Scientist: The target is a response regulatory domain-containing protein from Rhodobacterales: MSKVLIVDDDPQLRELMERFLSRAGFEVVLCEGPEPALVVISEIDDFDVAVLDVWLGLDSGLDLYDSILQKLPDLPVVFVSGGGGLIPLETTTALADIKGAKTFLYKPFKGDDLVAAVTSALL

The starting binder is a nanobody: EVQLVESGGGLVQAGESLRLSCAASGSLDGLLKMGWYRQPPGKQREGVAAIRIDGITNYAESVKGRFAISKANAKNTVYLQMNSLRPEDTAVYYCKVQLLRGSYWGQGTQVTVSS

Modelled complex:
Amino acid sequence: MSKVLIVDDDPQLRELMERFLSRAGFEVVLCEGPEPALVVISEIDDFDVAVLDVWLGLDSGLDLYDSILQKLPDLPVVFVSGGGGLIPLETTTALADIKGAKTFLYKPFKGDDLVAAVTSALL
Amino acid sequence: EVQLVESGGGLVQAGESLRLSCAASGSLDGLLKMGWYRQPPGKQREGVAAIRIDGITNYAESVKGRFAISKANAKNTVYLQMNSLRPEDTAVYYCKVQLLRGSYWGQGTQVTVSS
Repeated sequence: MSKVLIVDDDPQLRELMERFLSRAGFEVVLCEGPEPALVVISEIDDFDVAVLDVWLGLDSGLDLYDSILQKLPDLPVVFVSGGGGLIPLETTTALADIKGAKTFLYKPFKGDDLVAAVTSALL
Repeated sequence: EVQLVESGGGLVQAGESLRLSCAASGSLDGLLKMGWYRQPPGKQREGVAAIRIDGITNYAESVKGRFAISKANAKNTVYLQMNSLRPEDTAVYYCKVQLLRGSYWGQGTQVTVSS
């Protein structure tokens, strides 16, 4: 079964994402930030997709992604971001071009959109 | 390439204030966030404050209410106002700039708070 790493510092959103992805048949591992995520990655190497919040408080999902790729270089990623319309369009395009991101989701998003984004990243 | 120029560090007494500044220049395409980290003596570097390109700020719990991060109208310059300084705020303070392509760090400026 496909395994998804979720890194987001919002505990309510983490729980919701787990619920939607688990109902869709994914095995989910939740982390609240980069440090726990890197510990998990050092112990589990069979993740199929990561879902990373761009904004992790004082930390960055982009820095985390770079660190994850050092250990899991082929891991597809779905980035999520709060502040929707305040993030420049060029940022979304550049994430796809520079980081190889499969999909970008603006918060708030529907559970079906999350499931579709994760499923698409696997293809 | 990115160049970061930090200033404003020094020696002060507990309860006093300092203002740090960091001017970023060079290739800043894809700028997302600017902020401050610090490394206390004998400890790992830790986040202090950050300001996103959309204006949202984040603070470490230990500095909330005492420190304030802001950006100058002149763009790409960030300030850290540090009020009510304590000896535990003693550290080398580093400016960090997050771009889409990676992060860049300043050389650091020493802040020493004596009791």

With residues numbered sequentially along each chain, how does it sit?

Colleague: Every structure and outcome here is a computed prediction, with no binding measurements behind it. The binder's L32 and K33 in CDR1 and R52 in CDR2 gather around W55 in a target loop. K33 also hydrogen-bonds to the backbone of target G57, L58 and D59, and framework Y37 to that of L58. In CDR2, N58 rests on target G57 and L58, and D54 on target L86. In CDR3, K96 forms a salt bridge and S103 a hydrogen bond with target D63, on a helix. The binder's Q98 hydrogen-bonds to target S60, and its L100 lies against target T91 and L95.

Scientist: Could K96R in the binder boost its predicted affinity?

Colleague: No, it likely reduces binding. The lysine pairs with target D63, whereas the arginine design cannot be placed reliably. The charge is preserved, so the larger guanidinium group may be the difficulty.

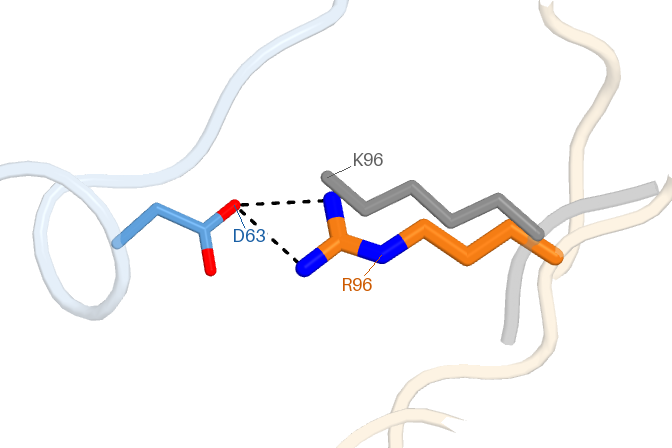
K96R beside target D63, with the old side chain in gray, the new one in orange and target residues in blue. Only one of the repeated predictions is pictured each time, with dashes for its possible hydrogen bonds; some don't hold up in repeat predictions, and the text doesn't count them.

Scientist: I need a binder at least as good as the running best, still the starting design. Does S103Y clear that bar?

Colleague: No, it is predicted to fall short. Serine hydrogen-bonds to target D63, and with tyrosine the binding arrangement is uncertain. Tyrosine keeps a hydroxyl, but its ring probably carries it too far out.

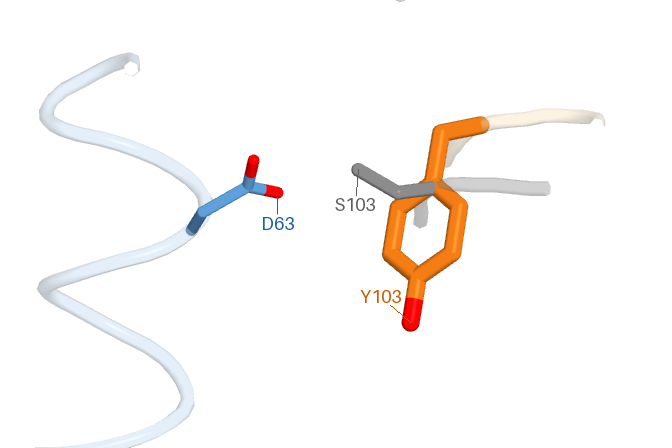
S103Y beside target D63.

Scientist: Is A50G worth synthesizing if my goal is tighter binding?

Colleague: No, it is expected to bind worse. This CDR2 alanine only grazes target L58, yet the glycine design has no dependable placement. Losing the methyl group might loosen the binder's local structure.

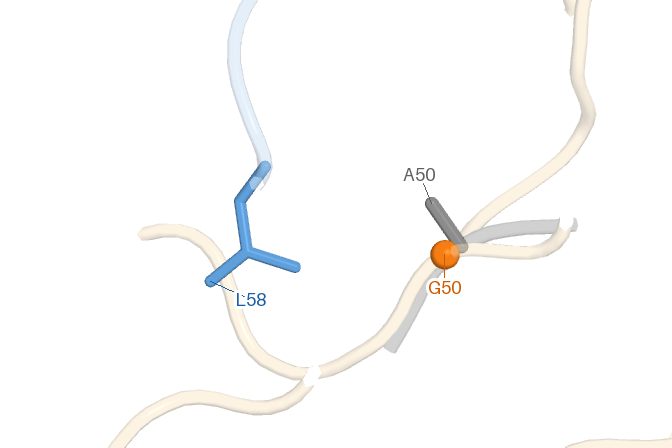
A50G near target L58.

Scientist: Could L100Q strengthen the modelled interaction?

Colleague: No, it likely weakens it. Leucine meets target T91 and L95, while glutamine yields no convincing complex. A polar amide seems a poor partner for this largely nonpolar patch.

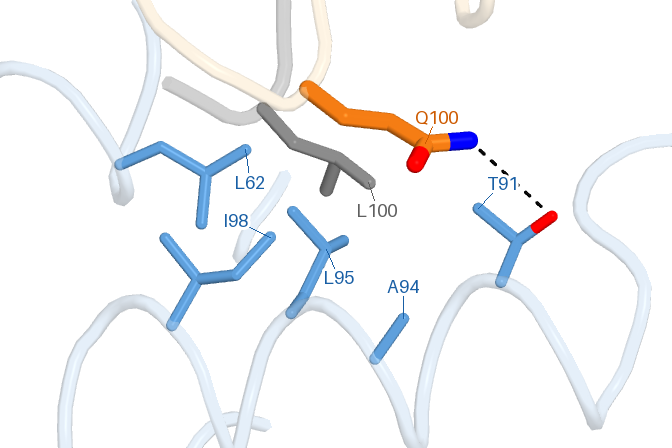
L100Q with target L62, T91, A94, L95 and I98.

Scientist: Does L100W at least equal the running best?

Colleague: Yes, and it is predicted to surpass it. Where leucine touches target T91 and L95, tryptophan rests against L95. Its broad ring may cover the hydrophobic surface more effectively. The replacement is carried forward, making L100W the running best.

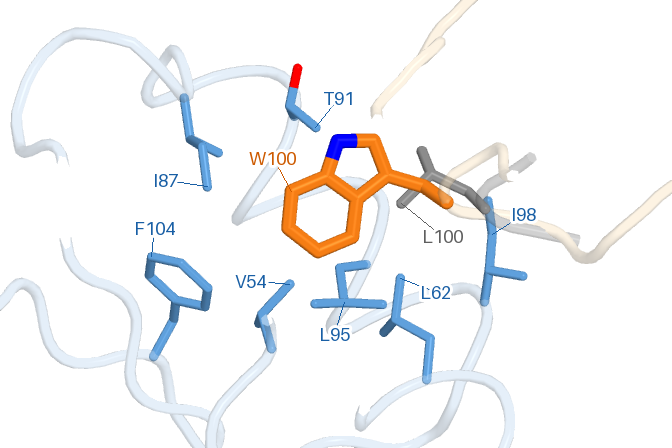
L100W with target V54, L62, I87, T91, L95, I98 and F104.

Scientist: Is adding L99W worthwhile for tighter binding?

Colleague: No, the prediction is weaker binding. Leucine and tryptophan at this CDR3 position both merely skim target L62, so the contacts don't explain the loss.

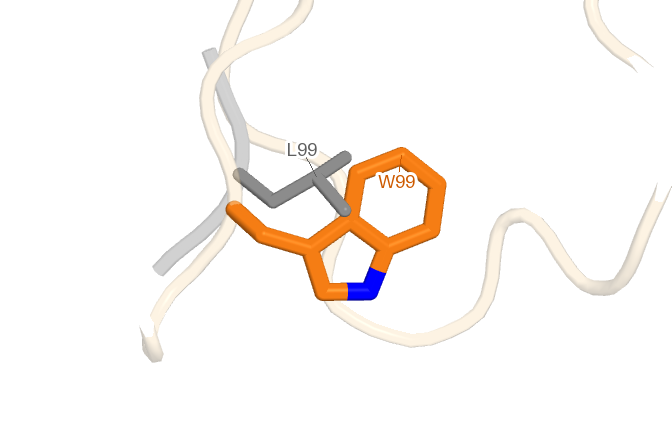
L99W, with no target residue near enough to draw.

Scientist: Could R52K raise the predicted affinity?

Colleague: No, it likely lowers it sharply. Arginine lies against target W55, and the lysine design finds no clear position on the target. Positive charge alone seems insufficient; the flat guanidinium group may suit the indole ring better than an amine does.

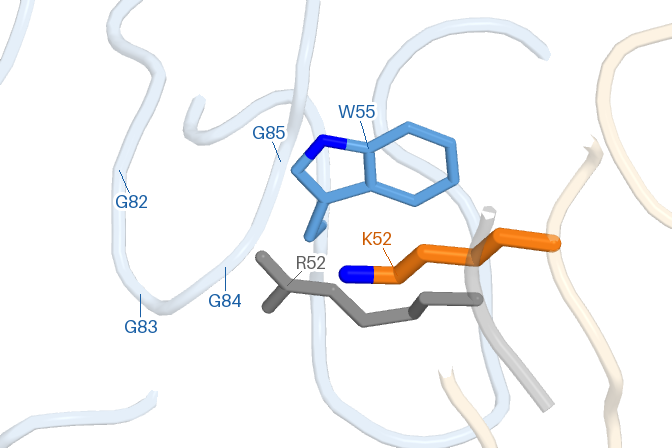
R52K with target W55 and G82 through G85.

Scientist: Does S103I hold its own against the running best?

Colleague: No, it falls far short in the prediction. Isoleucine cannot supply serine's hydrogen bond to target D63, and no reliable complex emerges. Together with tyrosine, this suggests a need for something small and polar.

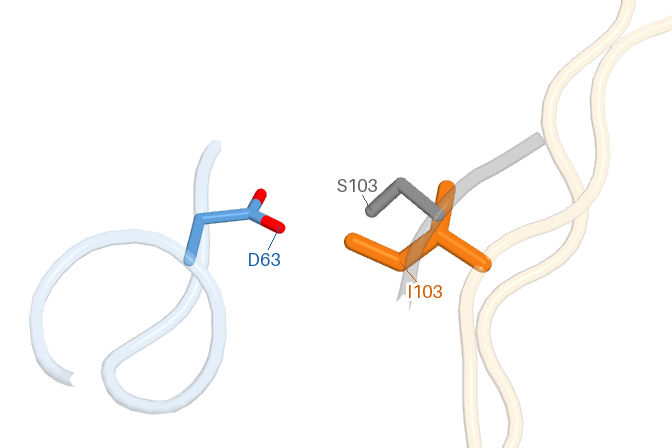
S103I beside target D63.

Scientist: Would A50V be worth making for a tighter grip?

Colleague: Probably not; computed binding looks unchanged. Valine turns alanine's glancing touch on target L58 into proper packing, but binder K33 loses its hydrogen bond to that residue's backbone. The effects may cancel, and the running best keeps alanine.

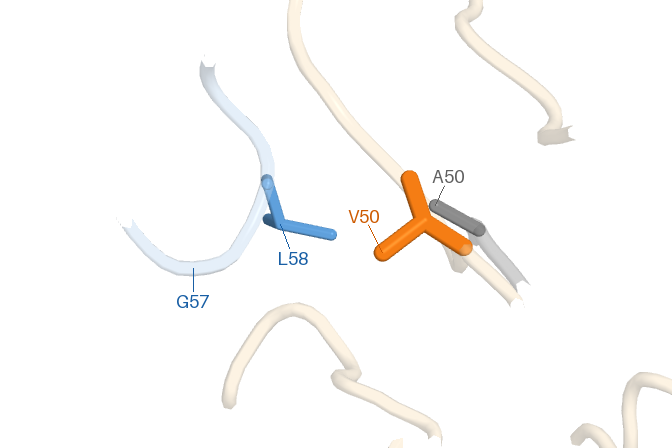
A50V with target G57 and L58.

Scientist: Could R52L boost binding in the model?

Colleague: No, it likely reduces it greatly. Arginine's contact with target W55 gives way to an uncertain complex. Leucine can pack against aromatic rings, but here it may lack the reach and the flat, charged end.

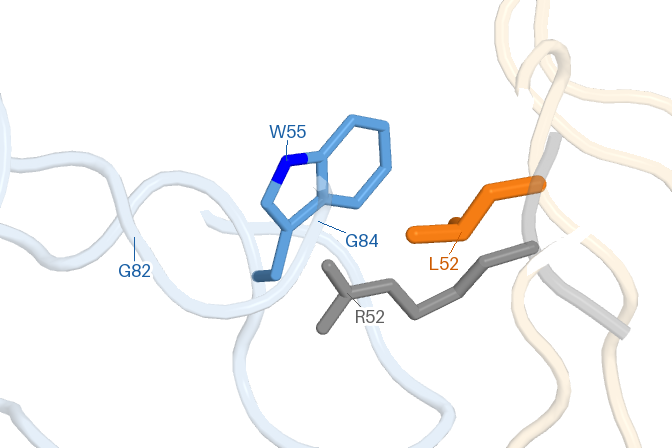
R52L with target W55, G82 and G84.

Scientist: Is Y59F at least as good as the running best?

Colleague: Yes, it is predicted to match it. Either ring at this CDR2 position only brushes target L58, so the hydroxyl appears dispensable. With no gain, the replacement is not kept.

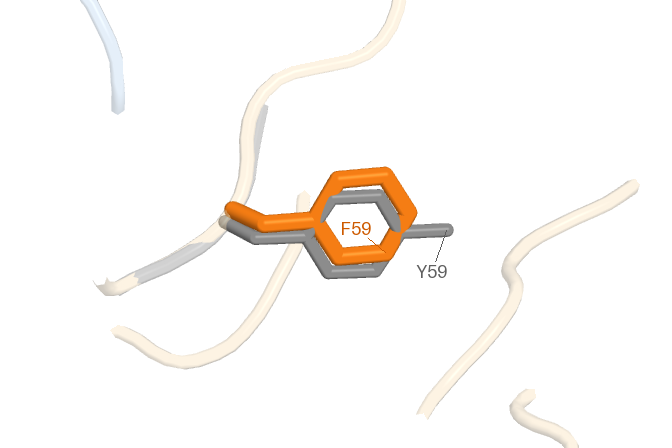
Y59F, with no target residue near enough to draw.

Scientist: Does A50L merit synthesis if I want stronger binding?

Colleague: No, it is expected to bind far worse. Alanine sits at the edge of target L58, and with leucine the binder has no trustworthy placement. Since valine is tolerated, leucine probably exceeds the available room.

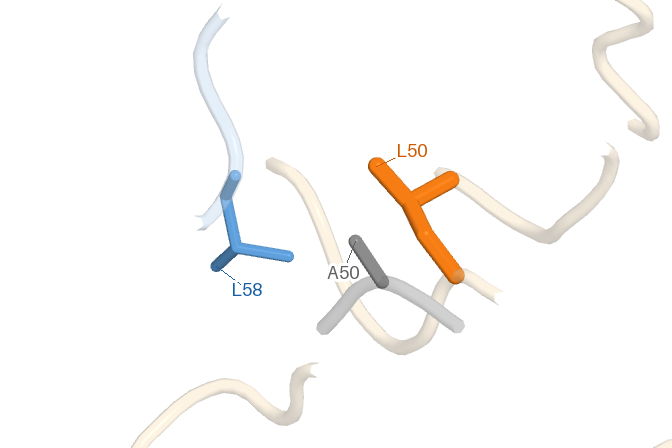
A50L near target L58.

Scientist: Could N58D improve the computed affinity?

Colleague: No, binding likely stays level. Aspartate rests on target G57 and L58 just as asparagine does, suggesting that their shared shape matters more than charge. Asparagine stays.

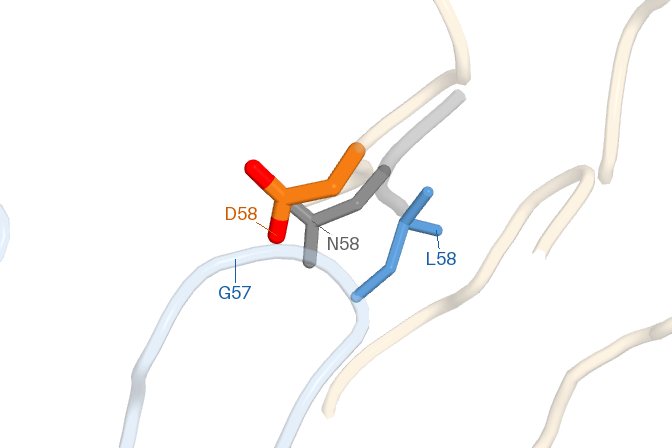
N58D with target G57 and L58.

Scientist: Does L32G reach the bar set by the running best?

Colleague: No, it is predicted to miss by a wide margin. Leucine presses against target W55, while the glycine design cannot be positioned with confidence. Removing the side chain probably takes hydrophobic cover from that ring and may make CDR1 floppier.

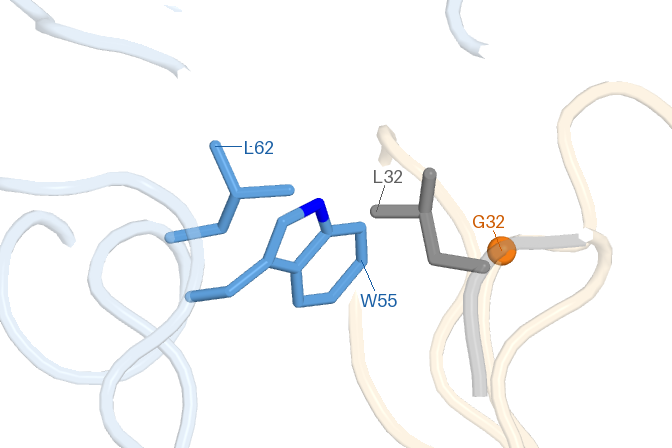
L32G with target W55 and L62.

Scientist: Is R52I worth synthesizing for tighter binding?

Colleague: No, predicted binding is much worse. Arginine's packing against target W55 again gives way to an unresolved arrangement. Lysine, leucine and isoleucine all fare badly, which points to the guanidinium group itself.

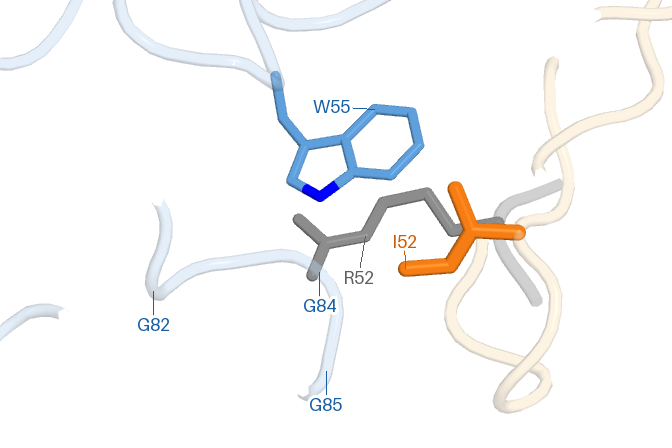
R52I with target W55, G82, G84 and G85.

Scientist: Could Q98R boost the expected affinity?

Colleague: Yes, it likely boosts binding. Glutamine's hydrogen bond to target S60 is exchanged for packing against target L62 and D63 and salt bridges with D63 and D66. These aspartates lie about a helical turn apart, which plausibly suits a long, positive side chain. The running best becomes Q98R/L100W.

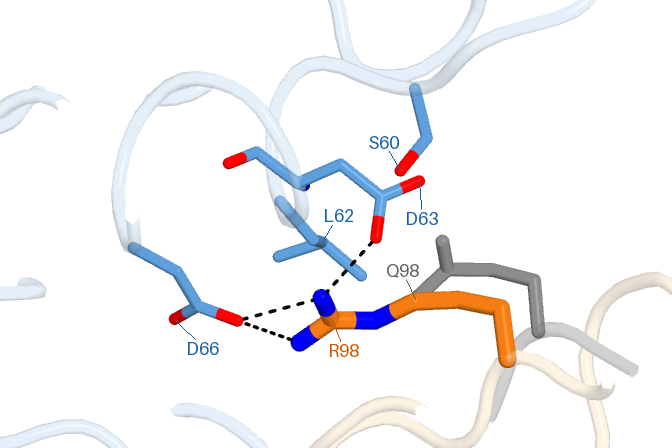
Q98R with target S60, L62, D63 and D66.

Scientist: Does adding Y59R meet that standard?

Colleague: Yes, it matches it in the prediction. Arginine, like tyrosine, hardly reaches target L58. Elsewhere, binder W100 picks up a contact with target I98, but without a clear overall benefit, so tyrosine remains.

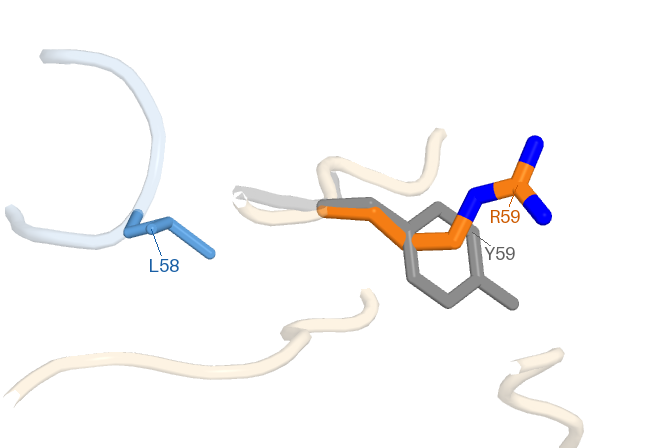
Y59R near target L58.

Scientist: Would Y59D be worth making to tighten binding?

Colleague: Probably not; modelled binding looks the same. Aspartate keeps only tyrosine's marginal contact with target L58. Tolerance of either charge suggests a peripheral position, and the running best is unchanged.

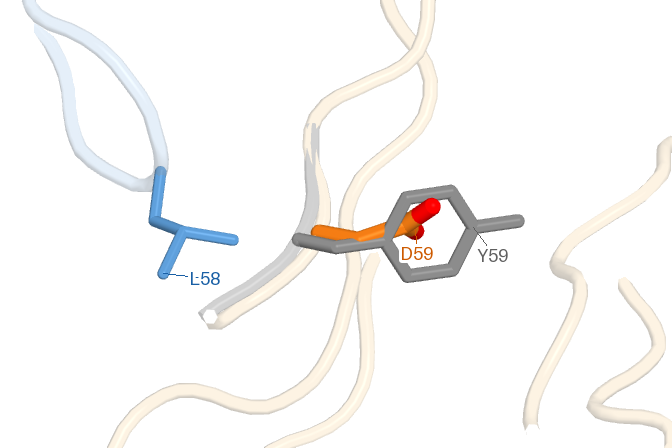
Y59D near target L58.

Scientist: Could K33M increase the predicted affinity?

Colleague: Yes, it likely does. Lysine touches target W55 and hydrogen-bonds to the backbone of G57, L58 and D59. Methionine gives up those bonds and lies along target W55, D59 and S60. Meanwhile, binder W100 gains contact with target I98, and binder N58 loses contact with target L58. A flexible, neutral side chain may fit this loop without the cost of burying a charge. The replacement is kept.

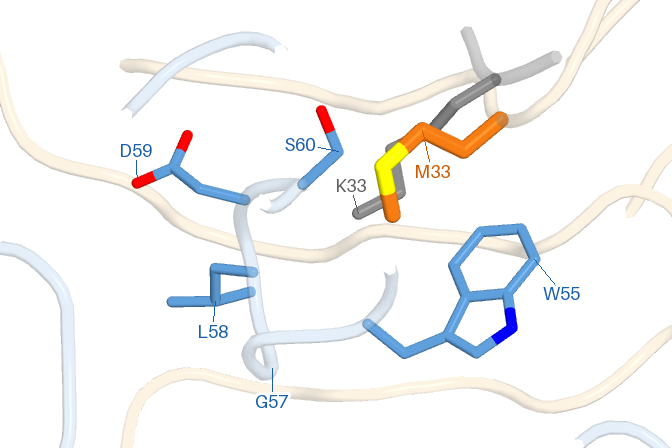
K33M with target W55, G57, L58, D59 and S60.

Scientist: Which design comes out best overall?

Colleague: K33M/Q98R/L100W, which is predicted to bind far better than the starting design, with moderate confidence in its interface. Its sequence is: EVQLVESGGGLVQAGESLRLSCAASGSLDGLLMMGWYRQPPGKQREGVAAIRIDGITNYAESVKGRFAISKANAKNTVYLQMNSLRPEDTAVYYCKVRLWRGSYWGQGTQVTVSS

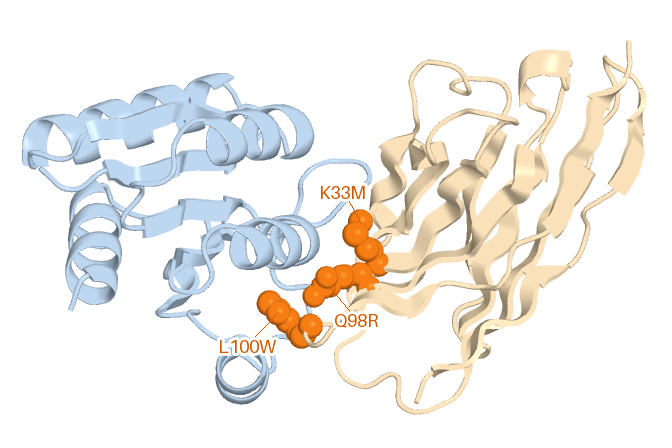
The whole final complex, with the target in pale blue, the binder in pale orange and the K33M/Q98R/L100W side chains as orange spheres.

Scientist: What does this target want from a binder?

Colleague: The predictions favor close packing around target W55, supplied by leucine at binder position 32, methionine at 33 and arginine at 52. They also favor positive and polar partners for the nearby acidic residues. In the final model, binder K96 pairs with target D59 and D63, and binder R98 with target D63 and D66, while the binder's Y37 and S103 hydrogen-bond to target D59 and D63 respectively. At binder position 100 they favor a large aromatic side chain, with tryptophan finally settling against target L62, A94, I98 and F104.

Elsewhere on the binder, position 50 accepts alanine or valine, 58 accepts asparagine or aspartate, and 59 tolerates varied chemistry without benefit. The predictions argue against replacing R52, stripping the side chain from L32, enlarging S103, or putting glycine or leucine at 50, tryptophan at 99 or glutamine at 100. They also caution against treating lysine and arginine as interchangeable, favoring arginine at 52 but lysine at 96.